# Changes to a minibinder for a fibronectin type III domain-containing protein

The target is a fibronectin type III domain-containing protein from Bacteroidota.

Target sequence: MIKFTAFVVIVALRIMYQPSPAQKDIAPFASPSPLPTTTISAPAKLISIDGSIKNNKVILNWEVGDNETADQFEVEKSTDGKNYIMAALVFGTDKSETDKYQFYEKAGSQRFLYRIKLINKDRKTEYSTVVEINPNV

Starting binder sequence: QKFIINNNGLYFELDYGGVEIELELDDNGYYYLSISRKDENGDEKEVQIIAPFSKEKLKKFRKVFKEKIKEILGDKVDVDYIEEKLFQ

Predicted complex (target, then binder):
């Protein structure tokens, strides 16, 4: 439990020093504002994806524009380009503007096709282009 | 249950019922959770959950963790017990 206890302390300290994004809460209904004044954030967009093998690791990197609206990503992989399984679930960072993400796993002998499924906070989804990773080339 | 500290942060490893669970906090403030076991053919099945370091993300992370453990391991494990040991 030593790691778990230290983890809780680190989380609490980081949360206190990370600026929470100001959530635009609707004022109490005693205020007569007819609509919350919100700036509708643009939907997050996948800008690029790349992948490589290095030191027996598959490494994927992707870049996201309007990142604050990205909820999560699924790293999907397939051997046939038709049937994809999820290799990882990656949470969005909530940072504004552009942000970068990375995934890695141990490379095997099997060729895989990888893609990123972006899931926006409004539940809309977008797929990246497909990246082929072939350990035998 | 093993607990390992390394130069890049804290590392936690738990073996439960033939399932290996590793949790790492990297220097960039990301949690990497890896859940793996061998299937019936001896092949390694692994899924990762990667989350930035925050109290809000940790709550979602625990929920997703329970869902993925149950999806991968089914009724072979006590999911609530594993979560309790990892997250308290």

All structures and binding outcomes here are predictions from computed models, not measurements.

## Ile49Gly and Lys55Leu

Do Ile49Gly and Lys55Leu make the starting binder hold tighter, looser or the same?

Result: Looser, by prediction, with no reliable pose. Ile49, on binder strand 3, originally rests against target Phe91, while Lys55 only grazes target Ile15. Glycine may cost both packing and strand rigidity, though neither change is tested alone. The starting binder remains the working design.

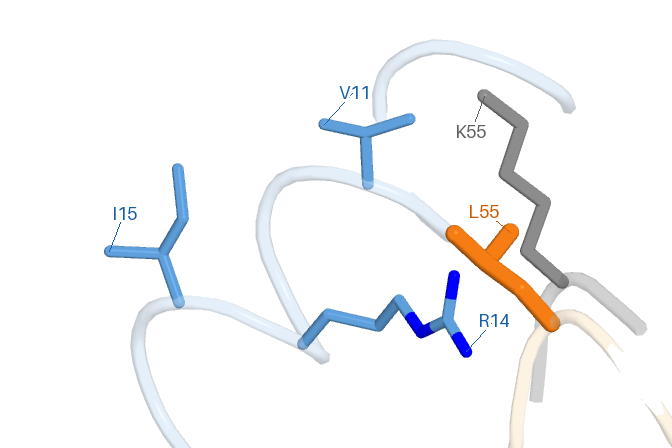
Lys55Leu near target Val11, Arg14 and Ile15, with the old side chain gray, the new one orange and target residues blue. Dashes in these pictures mark polar contacts in a single prediction; only those that persist from model to model count as bonds in the text.

## Phe53Val and Lys85Ala

True or false: Phe53Val with Lys85Ala alters binding very little?

Result: True, in the model. The binder's loop residue 53 gives up target Ile10, Val11 and Arg14, and residue 85 stops brushing target Met1. The pose shifts, and those contacts appear dispensable. Neither change is kept.

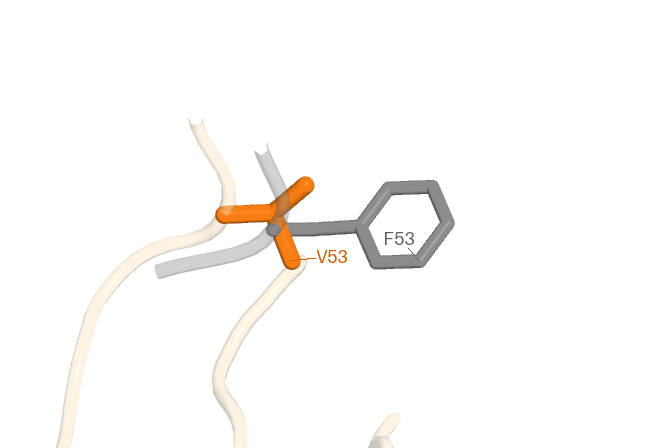
Phe53Val, with the old binder overlaid on the new pose and no target residue close enough to draw.

## Phe3Met and Phe61Asp

Is the Phe3Met, Phe61Asp mutant likely to gain or lose affinity?

Result: A large loss is predicted, and no dependable pose emerges. Binder Phe3 has no lasting target contact, but Phe61, on helix 1, lies against target Phe91. A charged aspartate plausibly suits that hydrophobic spot poorly.

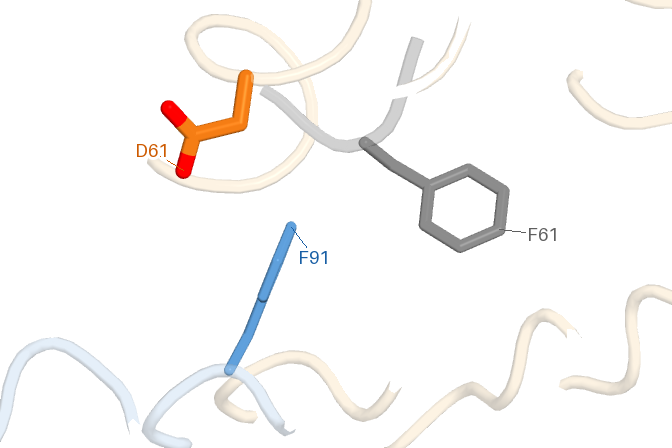
Phe61Asp beside target Phe91, overlaid on the earlier pose.

## Leu86Val and Phe87Met

Tighter, looser or the same with Leu86Val and Phe87Met?

Result: Predicted to be looser, with an uncertain pose. In binder helix 2, Leu86 only skims target Phe4 and Phe87 makes no consistent contact, so the interface does not explain the loss.

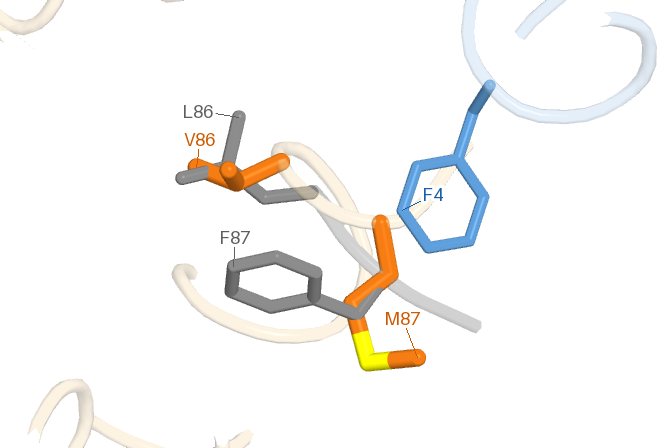
Leu86Val and Phe87Met near target Phe4, overlaid on the earlier pose.

## Phe61Thr

True or false: Phe61Thr makes little difference to binding?

Result: False; predicted binding improves. The small, uncharged threonine only grazes target Phe91, where phenylalanine nestles against it. As the pose shifts, binder Tyr32 reaches target Tyr104 and binder Pro52 reaches target Thr93, although binder Lys60 loses its hydrogen bond to target Gln72. Removing the ring may let the binder settle better. This mutant becomes the working design.

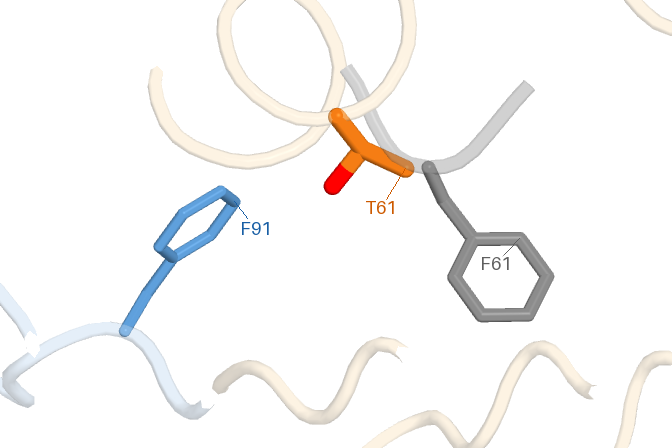
Phe61Thr beside target Phe91.

## Leu58Met and Lys60Glu

Should Leu58Met with Lys60Glu gain or lose affinity?

Result: It is expected to lose affinity. Binder residue 58 has no steady target contact in either form. Residue 60, on helix 1, still meets target Phe91, but its salt bridge with target Asp71 becomes a pairing of like charges, a likely source of repulsion.

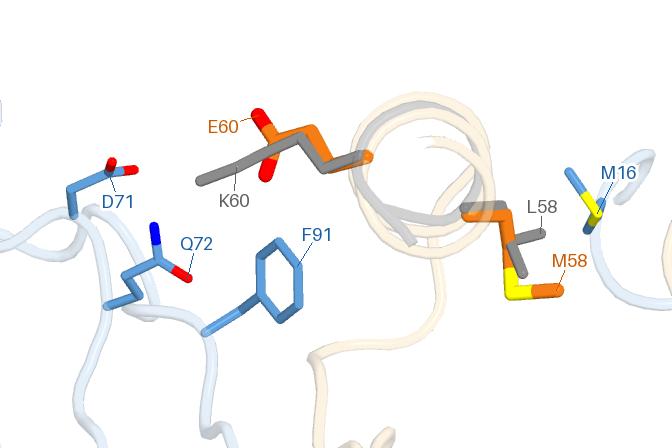
Lys60Glu and Leu58Met with target Met16, Asp71, Gln72 and Phe91.

## Pro52Glu and Thr61Asp

What is the verdict on Pro52Glu with Thr61Asp: tighter, looser or the same?

Result: Much looser, as modelled, without a trustworthy pose. Binder Pro52 sits against target Thr93, and Thr61 lies at the edge of target Phe91. Both changes may put unwelcome charge on an uncharged patch. Asp61 again accompanies a large predicted loss, though never alone.

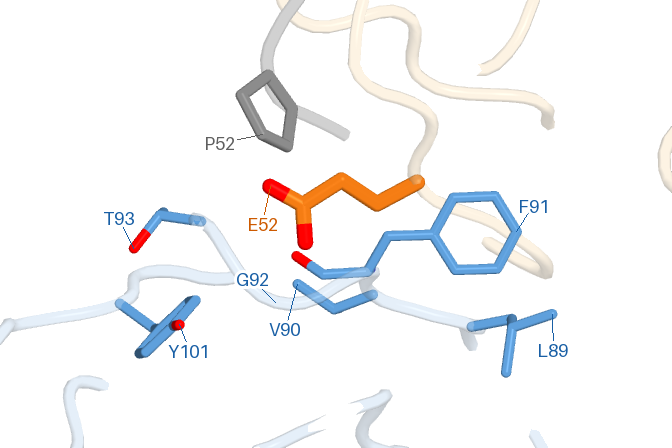
Pro52Glu near target Phe91, Gly92 and Thr93, overlaid on the earlier pose.

## Lys60Tyr

True or false: Lys60Tyr leaves binding nearly unchanged?

Result: False; predicted binding deteriorates sharply, and the pose is unresolved. The binder's lysine lays its chain against target Phe91 and pairs its charge with target Asp71. Tyrosine cannot form that salt bridge, and its ring may fit poorly.

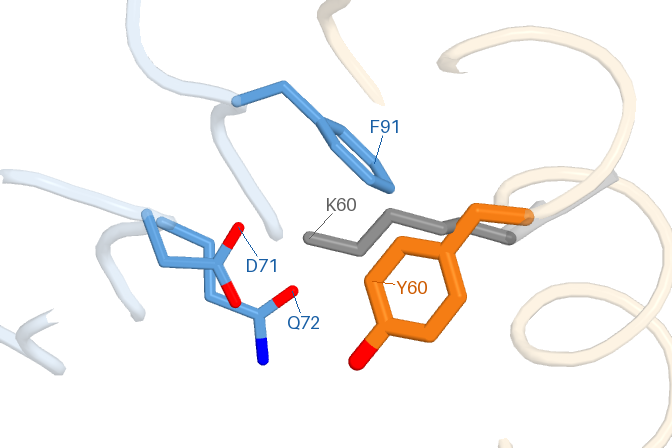
Lys60Tyr with target Asp71, Gln72 and Phe91.

## Glu24Gln and Lys68Gly

Are Glu24Gln and Lys68Gly likely to raise or lower affinity?

Result: Lower it, by prediction. Binder Gln24 gains only a faint contact with target Lys3, while Gly68 gives up the lysine's packing against target Met86. Glycine may also destabilize helix 1.

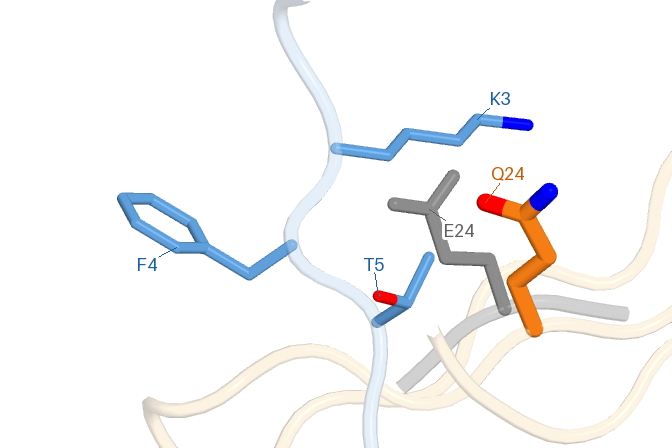
Glu24Gln near target Lys3, Phe4 and Thr5.

## Gln48Thr

Does Gln48Thr bind tighter, looser or the same?

Result: About the same, in the model. On binder strand 3, threonine keeps the packing against target Ala88 and the backbone hydrogen bond with target Leu89, but loses bonds to the backbones of target Ala87 and Tyr104. A new contact between binder Leu23 and target Val9 may compensate. Gln48 stays.

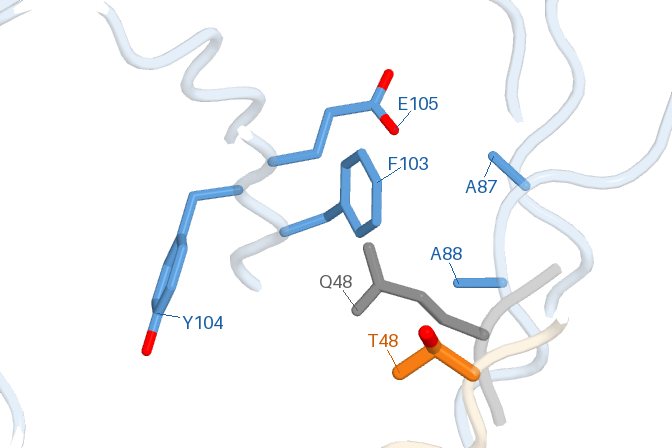
Gln48Thr with target Ala87, Ala88, Phe103 and Tyr104.

## Ile5Thr and Asn8Thr

True or false: Ile5Thr with Asn8Thr has little effect on binding?

Result: True, as predicted. Neither binder loop position holds a steady target contact before or after. The changes are not kept.

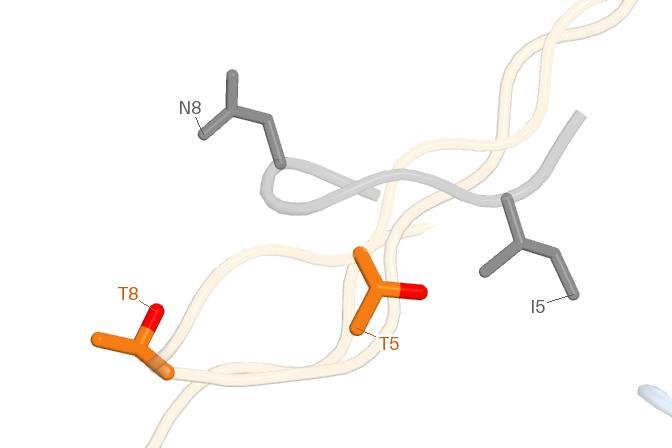
Ile5Thr and Asn8Thr, with the old binder overlaid on the new pose and no target residue close enough to draw.

## Gln48Ile

Is Gln48Ile likely to gain or lose affinity?

Result: Likely neither; modelled affinity holds. Like threonine, isoleucine retains target Ala88 and Leu89 while losing the bonds to Ala87 and Tyr104. In this pose, the remaining strand pairing apparently suffices. Gln48 stays.

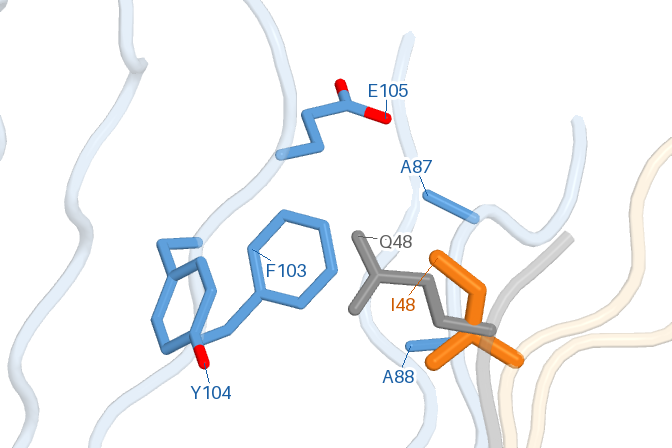
Gln48Ile with target Ala87, Ala88, Phe103 and Tyr104.

## Leu25Trp and Ile50Ala

Tighter, looser or the same with Leu25Trp and Ile50Ala?

Result: Far looser, by prediction. Binder Ala50 keeps its backbone bonds with target Leu89 and Phe91 and its contact with Val90, but no longer reaches target Phe103. Binder Gln48 also loses target Tyr104, and binder Lys57 loses target Phe91. Thinner hydrophobic packing is a plausible cause, though Trp25, which lacks steady target contact, could disturb the binder's fold.

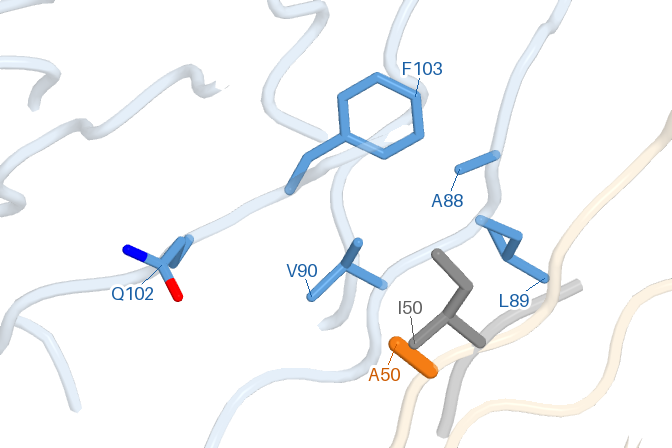
Ile50Ala with target Leu89, Val90 and Phe103.

## Lys57Leu and Lys60Val

True or false: Lys57Leu with Lys60Val hardly affects binding?

Result: False; predicted binding drops steeply, leaving no credible pose. Both binder lysines flank target Phe91. Lys57 bonds to the backbone of target Gly92 and forms a salt bridge with target Asp94, while Lys60 pairs with target Asp71. Hydrophobic replacements can supply none of these polar links.

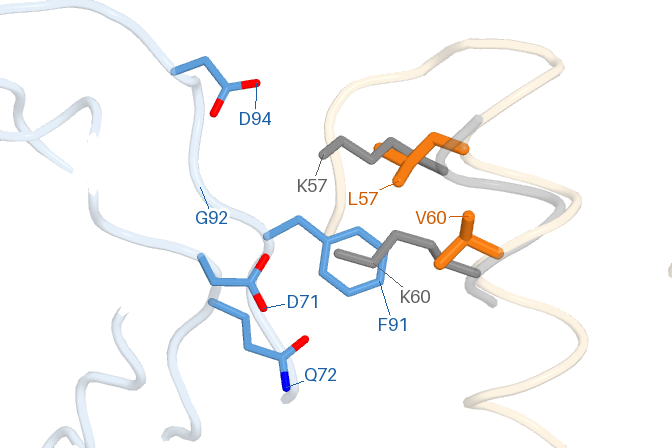
Lys57Leu and Lys60Val with target Asp71, Phe91, Gly92 and Asp94.

## Tyr32Phe and Thr61Met

Should Tyr32Phe with Thr61Met gain or lose affinity?

Result: A large gain is predicted, in a different pose. Binder residue 32, on strand 2, sheds its hydroxyl and trades target Tyr104 for target Val8. Met61, like threonine, only brushes target Phe91. Greater hydrophobicity may favor the new arrangement, but neither change can be credited alone. Both enter the working design.

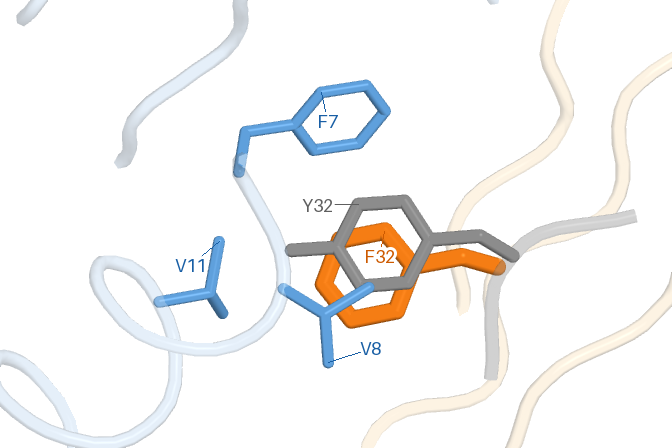
Tyr32Phe near target Phe7, Val8 and Val11, with the old binder overlaid on the new pose.

## Glu22Ser and Val64Ala

What is the verdict on Glu22Ser with Val64Ala: tighter, looser or the same?

Result: Tighter, as modelled, and the pose changes again. Binder residue 22 lets go of target Lys3. Ala64 lightly touches target Leu89 and Phe91, where valine grazes only Phe91. A smaller side chain may ease the approach of helix 1, but these contacts do not clearly explain the gain. Both changes join the working design.

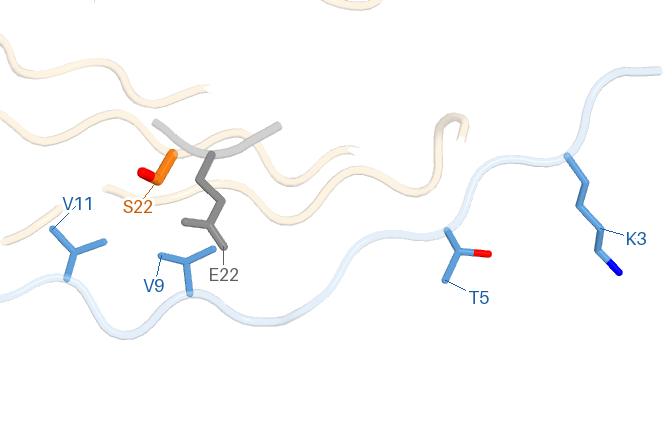
Glu22Ser near target Lys3, Thr5, Val9 and Val11.

## Glu67Ile

True or false: Glu67Ile changes binding very little?

Result: True, by prediction. This binder helix 1 position makes no lasting target contact with either side chain. Glu67 stays.

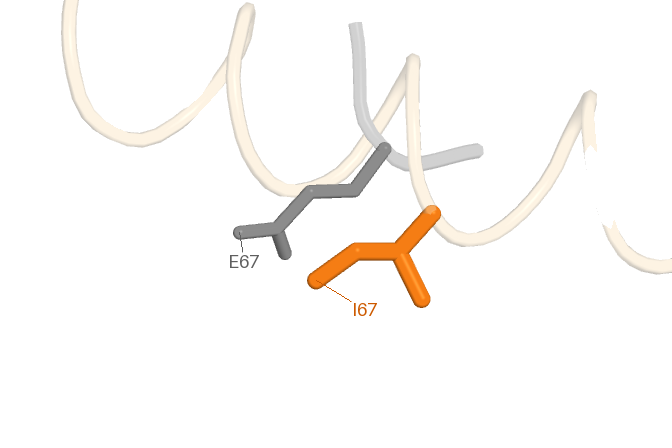
Glu67Ile, with no target residue close enough to draw.

## Gln48Thr

Is Gln48Thr likely to gain or lose affinity in the current working design?

Result: It is predicted to lose affinity. Binder Gln48 now hydrogen-bonds to target Arg14 and the Tyr104 backbone, and presses against target Ala88 and Phe103. Threonine keeps only the backbone bonds with target Ala87 and Leu89. The earlier neutral change probably costs more here because glutamine does more in this pose.

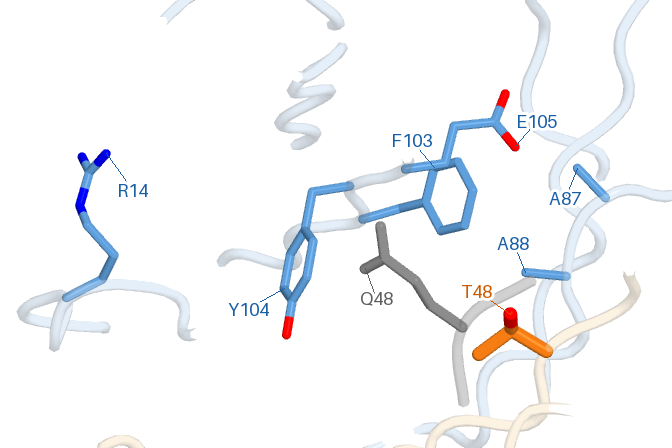
Gln48Thr with target Arg14, Ala88, Phe103 and Tyr104.

## What the target wants from a binder

The best design carries Glu22Ser, Tyr32Phe, Phe61Met and Val64Ala. It has a confidently modelled interface and is predicted to bind far better than the start.

Final binder sequence: QKFIINNNGLYFELDYGGVEISLELDDNGYYFLSISRKDENGDEKEVQIIAPFSKEKLKKMRKAFKEKIKEILGDKVDVDYIEEKLFQ

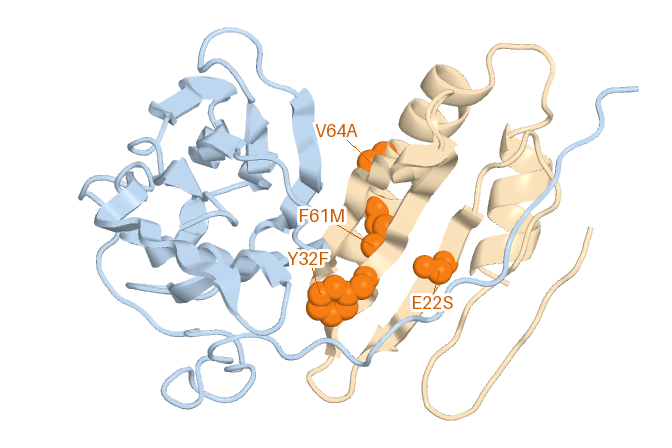
The final complex, with the target pale blue, the binder pale orange and side chains that differ from the start as orange spheres.

The predictions favor a binder strand that pairs with the target's backbone from Ala87 to Phe91. Binder Gln48 adds a long polar side chain, Ile50 packs against target Val90, and Ile49, Ala51 and Pro52 cover target Phe91 with nonpolar groups. Nearby, they favor binder Lys57 and Lys60, whose positive charges meet target Asp94 and Asp71.

They also favor uncharged threonine or methionine over phenylalanine at binder position 61. Phe32, finally resting against target Arg14, and the small Ala64 belong to favored pairs of changes, so their separate value is unknown.

The predictions argue against replacing Lys60 or shortening Gln48 in the final pose. On the evidence of paired changes, they also discourage acidic residues at binder positions 52 and 61, glycine at 49 or 68, trimming Ile50, and removing the charge of Lys57.